# Antibody replacements against chicken prolyl 3-hydroxylase 1

Target, prolyl 3-hydroxylase 1 (P3H1) from Gallus gallus: SHLVCRTAIDEKQEGRSDNSHEVHVDNCILNAEALVCVKEPPAYTFRDYSAILYLNGDFEGGAFYFTELDAKTQTAEVQPQCGRAVGFSSGSENPHGVKAVTKGQRCAIALWFTL

Starting antibody Fv, with heavy (HC) and light (LC) chains each numbered sequentially: VH: QVQLQQSGPRLVRPSQTLSLTCAISGDSVSSNSAAWSWIRQSPSRGLEWLGRTYYRSKWYNDYAVSVKSRITVNPDTSRNQFTLQLNSVTPEDTALYYCTTDYPEYWGFDYWGQGTLVTVSS VL: QSALTQPASVSGSPGQSITISCTGTSSDVGGYNYVSWYQQHPDKAPKVLLYEVSNRPSGVSSRFSGSKSGNTASLTISGLQAEDQADYHCSSYTSSSTWVFGGGTKLTVL

Computed backbone of the complex, before any changes:
């Protein structure tokens, strides 16, 4: 498991749009321009399933989102909520990222499973 | 907390082999979550990634094209270390050498050794 | 020389914002979100400021931010302070499973 906390940019820098996590895949190396994800070391190829457990919800922004392999075309979005879990297969079918946290602090636990 | 401690000679003659060692504390060289790299720095070339070793069910190496024919990076699991061996050195290999970690979760070099300035001259 | 192109130097006054560019190709900066930035003060090892284009490690000021468009990644430093005077390096993962660095940028705080 892995605890992740991301704090919003202060008020003087309000309006910035840099993502908290850029789009990636948990068990392969994503090349978004070539539209391929190569399942080879040093990537954590042994990850079969992933989960995110949100520890709080008193922040703005920070939405978890899925994309196509292009890392741009959003296919789904999950709003954070304390106690909400998001589970998904770790492979190339689920590129994902986290949008900027615009106010407050987002904390979550990441989990990975091997079958 | 990972710490990296470098050792090795600071003066090497041309055509000889440069050998440096990096001792790891706070993690294992055989960790399935880390990779262990060497990077050097010189005024003319700036920072230059040389190569890495890592364990994922077996040992792997990746090397920069510029040094691939001369470089070996080896783990030493009994001493929890990894080494740089660069053959047939020339004065162009004079540089400040660093060992580093990268964890693919971060995709960057977050722990650095103290650096070893190696001079190649006769 | 260096695989990634950075300006050799940039300058700014305290309180200003500055941006340092890092231009590569589709085989590195353009293809991957595995771009990182390092700050290096004289006689010190580099220290990571950002990884994965825009992610700040714990302990790095929110004044540092990153972005990428096409083959160019950018580091922005807002609210410039005297302590920000240093060398800044970018790096990227490549399609050959290697890492490459930019040539470095010397930031002067006026």
């Amino acid at each position: 498991s892995h605890l992740v906390c991301r704090t919003a940019i202060d008020e003087k820098q309000e309006g910035r749009s840099d993502n908290s996590h850029e789009v990636h895949v948990d068990n392969c190396i994503l090349n978004a321009e070539a539209l391929v994800c190569v399942k080879e070391p040093p990537a954590y190829t042994f990850r079969d399933y992933s989960a995110i457990l949100y520890l709080n919800g008193d922040f703005e922004g920070g939405a978890f989102y899925f994309t196509e392999l292009d890392a741009k075309t959003q296919t789904a979005e999950v709003q954070p909520q304390c106690g909400r879990a998001v589970g998904f297969s770790s492979g190339s079918e689920n590129p994902h990222g986290v949008k900027a946290v615009t106010k407050g602090q987002r904390c979550a636990i990441a989990l990975w499973f091997t079958l | 907390q990972v710490q990296l401690q470098q050792s090795g000679p600071r003066l090497v003659r041309p055509s000889q082999t440069l050998s440096l060692t990096c001792a790891i504390s706070g993690d294992s060289v055989s960790s399935n979550s880390a990779a262990w790299s060497w990077i050097r720095q010189s005024p003319s070339r700036g920072l230059e990634w040389l190569g890495r070793t890592y364990y994922r069910s077996k040992w792997y190496n990746d090397y920069a094209v510029s040094v691939k024919s001369r470089i070996t990076v080896n783990p030493d699991t009994s001493r929890n270390q990894f080494t740089l061996q660069l053959n047939s050195v020339t004065p162009e290999d004079t540089a400040l050498y660093y060992c580093t970690t990268d964890y693919p979760e971060y995709w960057g070099f977050d722990y650095w050794g103290q650096g070893t300035l190696v001079t190649v001259s006769s | 020389q260096s695989a990634l192109t950075q300006p050799a130097s940039v300058s700014g006054s305290p309180g200003q914002s500055i941006t340092i560019s890092c231009t590569g190709t589709s085989s590195d900066v353009g293809g991957y979100n595995y771009v990182s930035w390092y700050q290096q003060h004289p006689d010190k090892a580099p220290k990571v400021l950002l990884y994965e284009v825009s992610n700040r490690p714990s302990g790095v000021s929110s004044r540092f931010s990153g972005s990428k468009s096409g083959n160019t990644a950018s580091l922005t430093i807002s609210g410039l302070q005297a302590e920000d005077q240093a060398d800044y390096h970018c790096s990227s993962y490549t399609s050959s499973s290697t890492w490459v660095f930019g040539g470095g940028t010397k930031l002067t705080v006026l």

All structures and effects on binding described here were predicted computationally, not measured in a laboratory.

## 1. HC Tyr60Leu + LC Tyr93Ile

In the starting design, HC Tyr60 rested against target Pro41, and LC Tyr93 against target Ile29. Making both aliphatic was expected to hurt binding greatly. The variant could not be placed reliably on the target, so its contacts were unknown. One or both rings probably supplied packing that branched side chains could not reproduce.

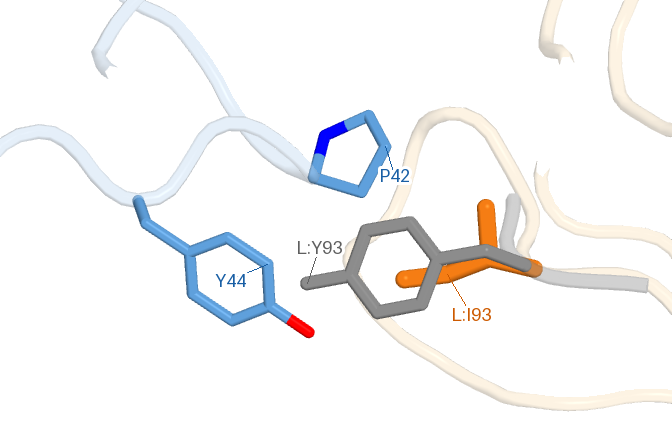
LC Tyr93Ile near target Pro42 and Tyr44, with the old binder overlaid on the new pose (old side chain gray, new orange, target blue). In every panel, a dashed line is a polar contact in that particular model; the text goes by what most predictions agree on, which may be fewer bonds.

## 2. HC Ser33Ile

HC Ser33, in CDR-H1, touched target Tyr44 and hydrogen-bonded to it through its own backbone. Isoleucine was expected to hurt, leaving the starting design as the current lead. It met target Phe46 instead, and the pose shifted, costing HC Arg52 and Tyr54 their packing against target Pro42. Branching so near the backbone may have disturbed the hydrogen bond.

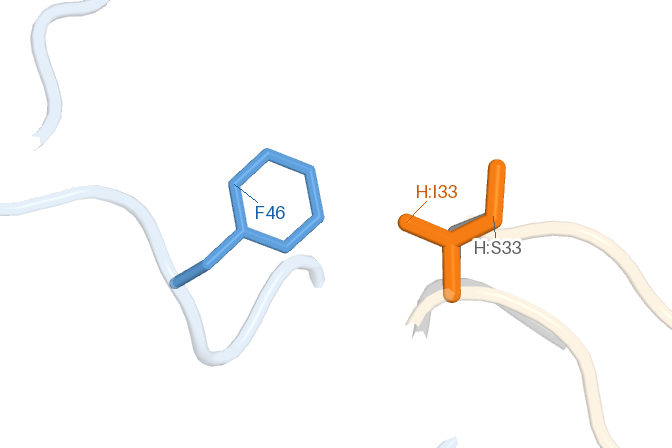
HC Ser33Ile beside target Phe46, with the old binder overlaid on the new pose.

## 3. LC Asn55Glu + LC Trp99Tyr

LC Asn55, in CDR-L2, packed against and hydrogen-bonded to target His21, while LC Trp99 had no lasting target contact. The pair was expected to help slightly and became the current lead. Glutamate kept both interactions and tyrosine made none, so the contacts did not explain the gain.

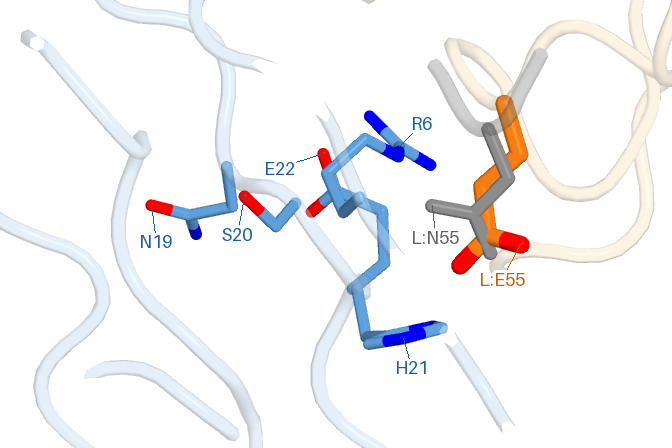
LC Asn55Glu among target Arg6, Ser20, His21 and Glu22.

## 4. LC Glu52Tyr + LC Glu55Asn

LC Glu52 only grazed target Glu22, while LC Glu55 engaged target His21. This variant was expected to hurt and was dropped. The tyrosine lay against target His21 and His24, and the restored asparagine still bonded to His21. Removing two negative charges near these histidines may have outweighed the added packing.

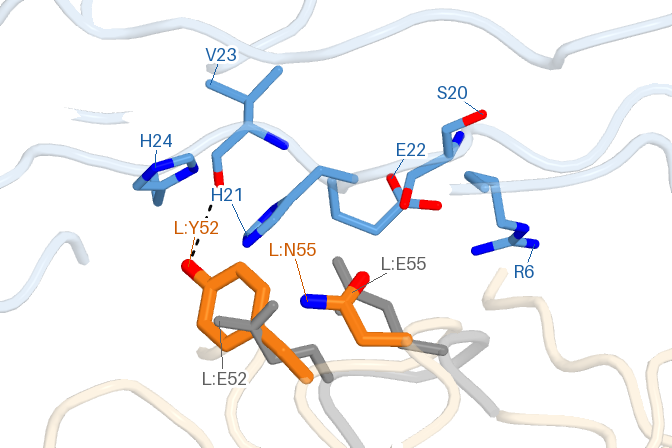
LC Glu52Tyr + LC Glu55Asn near target His21, Glu22 and His24.

## 5. HC Gly108Ala

HC Gly108, in CDR-H3, had no persistent contact with the target. Adding a methyl group was expected to make little difference, and the current lead stood. Alanine found no partner either. Elsewhere, LC Glu52 gained contacts with target His21 and His24 while LC Glu55 lost its His21 packing, perhaps an even trade.

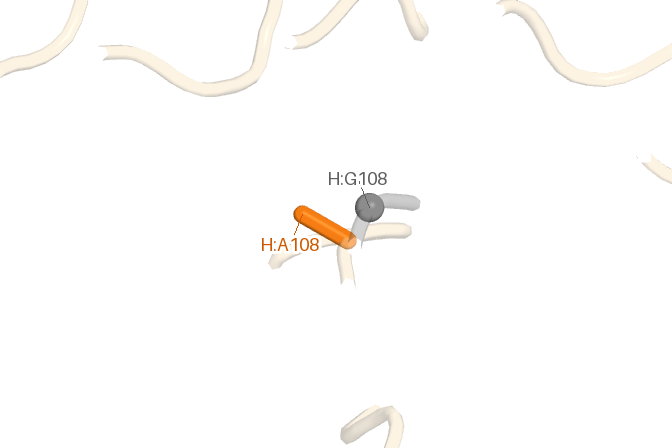
HC Gly108Ala, with no target residue near enough to draw.

## 6. LC Glu52Arg + LC Glu55Asn

These replacements again removed the glutamates that brushed target Glu22 and bonded to target His21. Together they were expected to hurt, and neither was kept. Arginine leaned on target His24, and asparagine added a bond to the target Ser20 backbone. As in variant 4, lost acidity was a plausible cause, though neither variant separated the two positions.

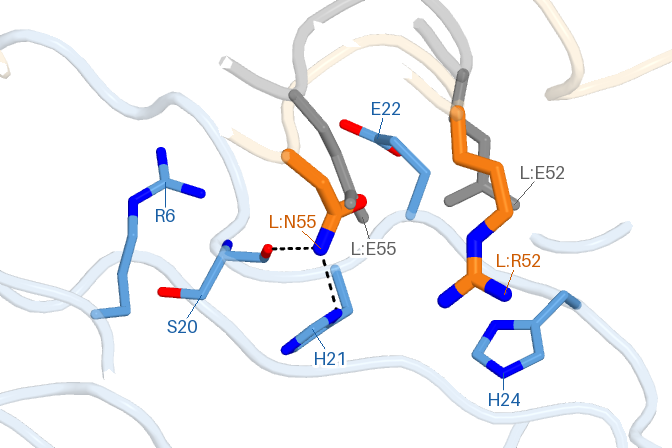
LC Glu52Arg + LC Glu55Asn near target Ser20, His21 and His24.

## 7. HC Tyr111Leu + LC Arg56Glu

HC Tyr111 lacked a stable target contact, and LC Arg56 sat near the like charge of target Arg16. The combination was expected to hurt slightly, so it was set aside. Yet LC Glu56 formed a salt bridge with target Arg16, and the backbones of LC Phe64 and Gly66 bonded to target Arg16 and Asp18, respectively. HC Arg56, however, lost its bond to the target Pro42 backbone. The leucine may have unsettled the heavy chain, masking a useful charge reversal.

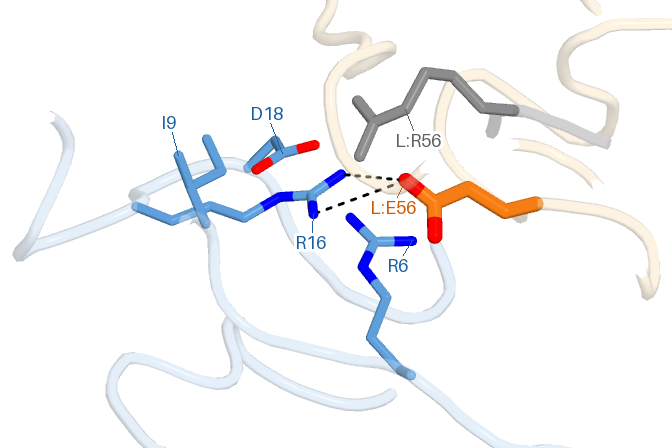
LC Arg56Glu near target Arg6, Ile9, Arg16 and Asp18.

## 8. HC Ser33Arg + LC Glu55Tyr + LC Arg56Glu + LC Ser97Arg

HC Ser33 engaged target Tyr44, LC Glu55 bonded to target His21, LC Arg56 faced target Arg16, and LC Ser97 scarcely reached target Glu40. Replacing all four was expected to help, and this variant became the current lead.

LC Glu56 formed a salt bridge with target Arg16. In CDR-L3, LC Arg97 formed another with target Glu40 and bonded to the target Pro41 backbone. HC Arg33 preserved serine's contacts, while LC Tyr55 kept the packing against target His21 without the hydrogen bond. Better charge matching was the likely reason, although no single replacement could be credited.

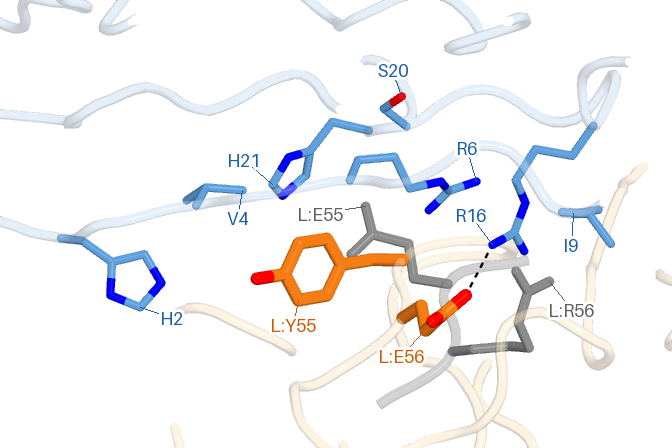
LC Glu55Tyr + LC Arg56Glu near target Arg6, Arg16 and His21.

## 9. LC Tyr32His

In CDR-L1, LC Tyr32 lay across target Ile29, Leu30 and Asn31, hydrogen-bonding to the last. Histidine was expected to hurt, so tyrosine stayed. The smaller, more polar ring touched target Asn31 and bonded to the Leu30 backbone, but no longer packed against Ile29 or Leu30. This partly hydrophobic strand apparently favored the larger ring.

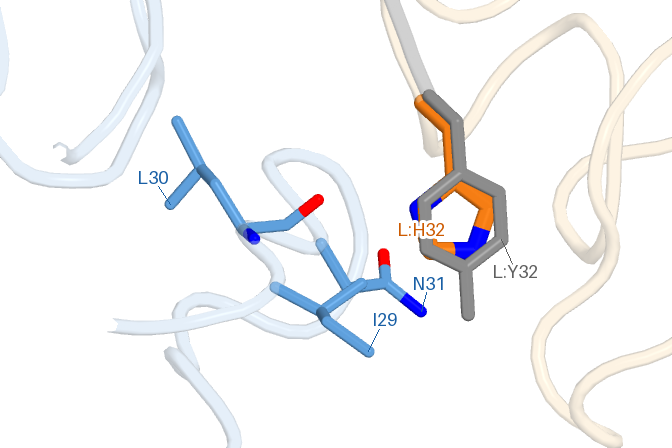
LC Tyr32His beside target Ile29, Leu30 and Asn31.

## 10. HC Gly108Ala

HC Gly108 still had no regular target partner in the current lead. This time alanine was expected to hurt and was rejected. It stayed off the target, but LC Phe64 and Gly66 lost their backbone bonds, and HC Glu105 left target Trp112. New HC Arg33 contacts with target His2 and Phe46 seemingly did not compensate. The contrast with variant 5 suggested an indirect effect that depended on the surrounding sequence.

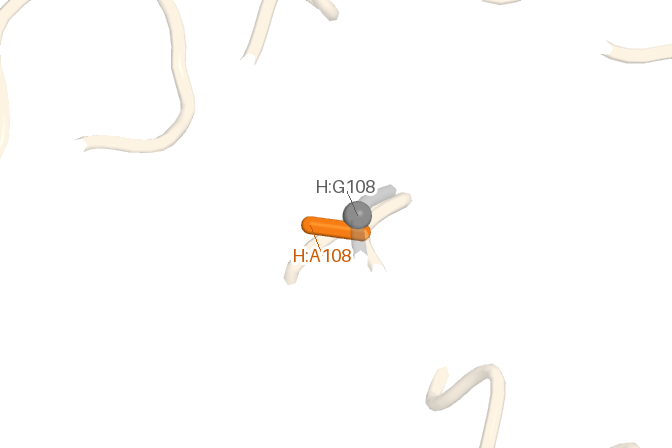
HC Gly108Ala, with no target residue within drawing range.

## 11. LC Arg97Lys

LC Arg97 paired with target Glu40 and bonded to the target Pro41 backbone. Essentially no change was expected from lysine, and arginine was retained. Lysine kept the salt bridge and packed against target Glu40 but lost the backbone bond, suggesting that positive charge mattered more than the group carrying it.

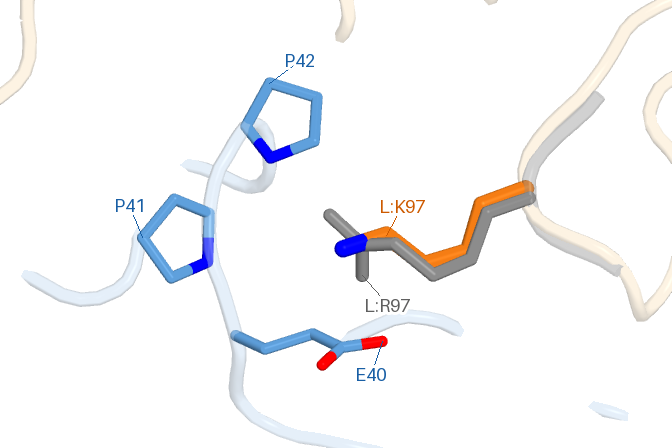
LC Arg97Lys near target Glu40, Pro41 and Pro42.

## 12. HC Arg33Tyr + HC Asp102Glu

HC Arg33 held target Tyr44 through packing and a backbone bond, whereas HC Asp102 made no consistent target contact. Expected to help slightly, both replacements entered the current lead. Tyrosine kept those interactions and also reached target Phe46, while the glutamate stayed clear of the target. Broader aromatic packing may have contributed, though an indirect effect of the glutamate remained possible.

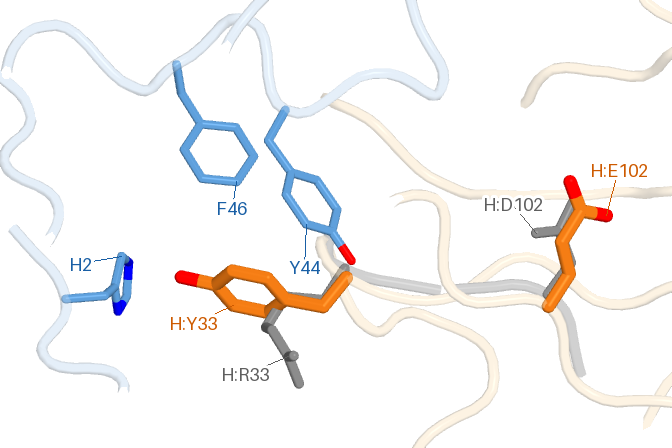
HC Arg33Tyr + HC Asp102Glu with target His2, Tyr44 and Phe46.

## 13. LC Glu56Trp

LC Glu56 supplied the salt bridge to target Arg16. Tryptophan there was expected to hurt and was not adopted. It packed against target Arg6 and Ile9 and made a backbone bond to Arg6, but the salt bridge vanished, as did the bond from LC Glu52 to target His21. Bulk seemed a poor substitute for complementary charge.

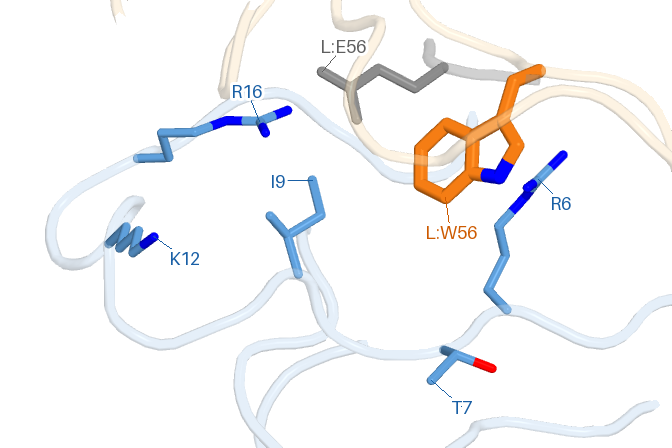
LC Glu56Trp near target Arg6, Ile9 and Arg16.

## 14. HC Arg56Tyr + HC Tyr106Asp

HC Arg56, in CDR-H2, lay against target Pro41 and Pro42 and bonded to the latter's backbone, while HC Tyr106 just skimmed target His21. The pair was expected to hurt severely and was discarded. The new tyrosine kept target Pro41 but traded Pro42 for Ala43, Thr45 and Phe46, and the aspartate found no stable partner. HC Tyr33 lost its bond to target Tyr44 and its Phe46 packing. The new ring may have displaced its neighbors, though the aspartate could also have been responsible.

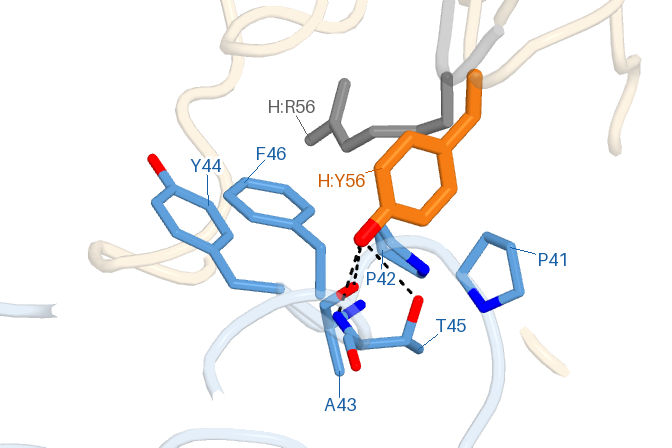
HC Arg56Tyr beside the target loop from Pro41 to Phe46.

## The best design and what the target favored

Variant 12 was best overall, carrying HC Ser33Tyr + HC Asp102Glu + LC Asn55Tyr + LC Arg56Glu + LC Ser97Arg + LC Trp99Tyr. Together, these were expected to help binding greatly relative to the start.

Its sequence: VH: QVQLQQSGPRLVRPSQTLSLTCAISGDSVSSNYAAWSWIRQSPSRGLEWLGRTYYRSKWYNDYAVSVKSRITVNPDTSRNQFTLQLNSVTPEDTALYYCTTEYPEYWGFDYWGQGTLVTVSS VL: QSALTQPASVSGSPGQSITISCTGTSSDVGGYNYVSWYQQHPDKAPKVLLYEVSYEPSGVSSRFSGSKSGNTASLTISGLQAEDQADYHCSSYTSSRTYVFGGGTKLTVL

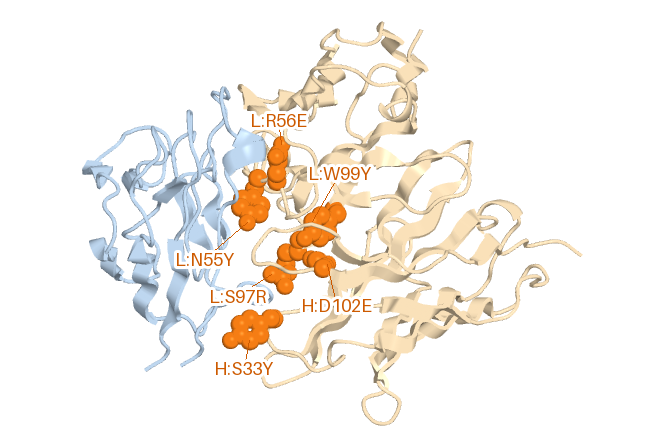
The final complex, with the target pale blue, the binder pale orange and side chains differing from the start as orange spheres.

The predictions favored a heavy chain that gripped the target loop from Pro41 to Arg47. HC Arg52, Tyr54, Arg56 and Tyr60 covered its prolines, and HC Glu105 paired with target Arg47. HC position 33 did best with a side chain that preserved the backbone bond to target Tyr44, such as tyrosine. Aromatic rings at LC 32, LC 93 and HC 107 covered target Ile29.

On the light chain, they favored glutamate at 56 facing target Arg16, arginine or lysine at 97 facing target Glu40 and, less certainly, glutamate at 52 beside target His21. They argued against isoleucine at HC 33, histidine at LC 32, tryptophan at LC 56 and alanine at HC 108. The largest predicted losses came from paired replacements that included a residue covering the target prolines, making those residues worth preserving.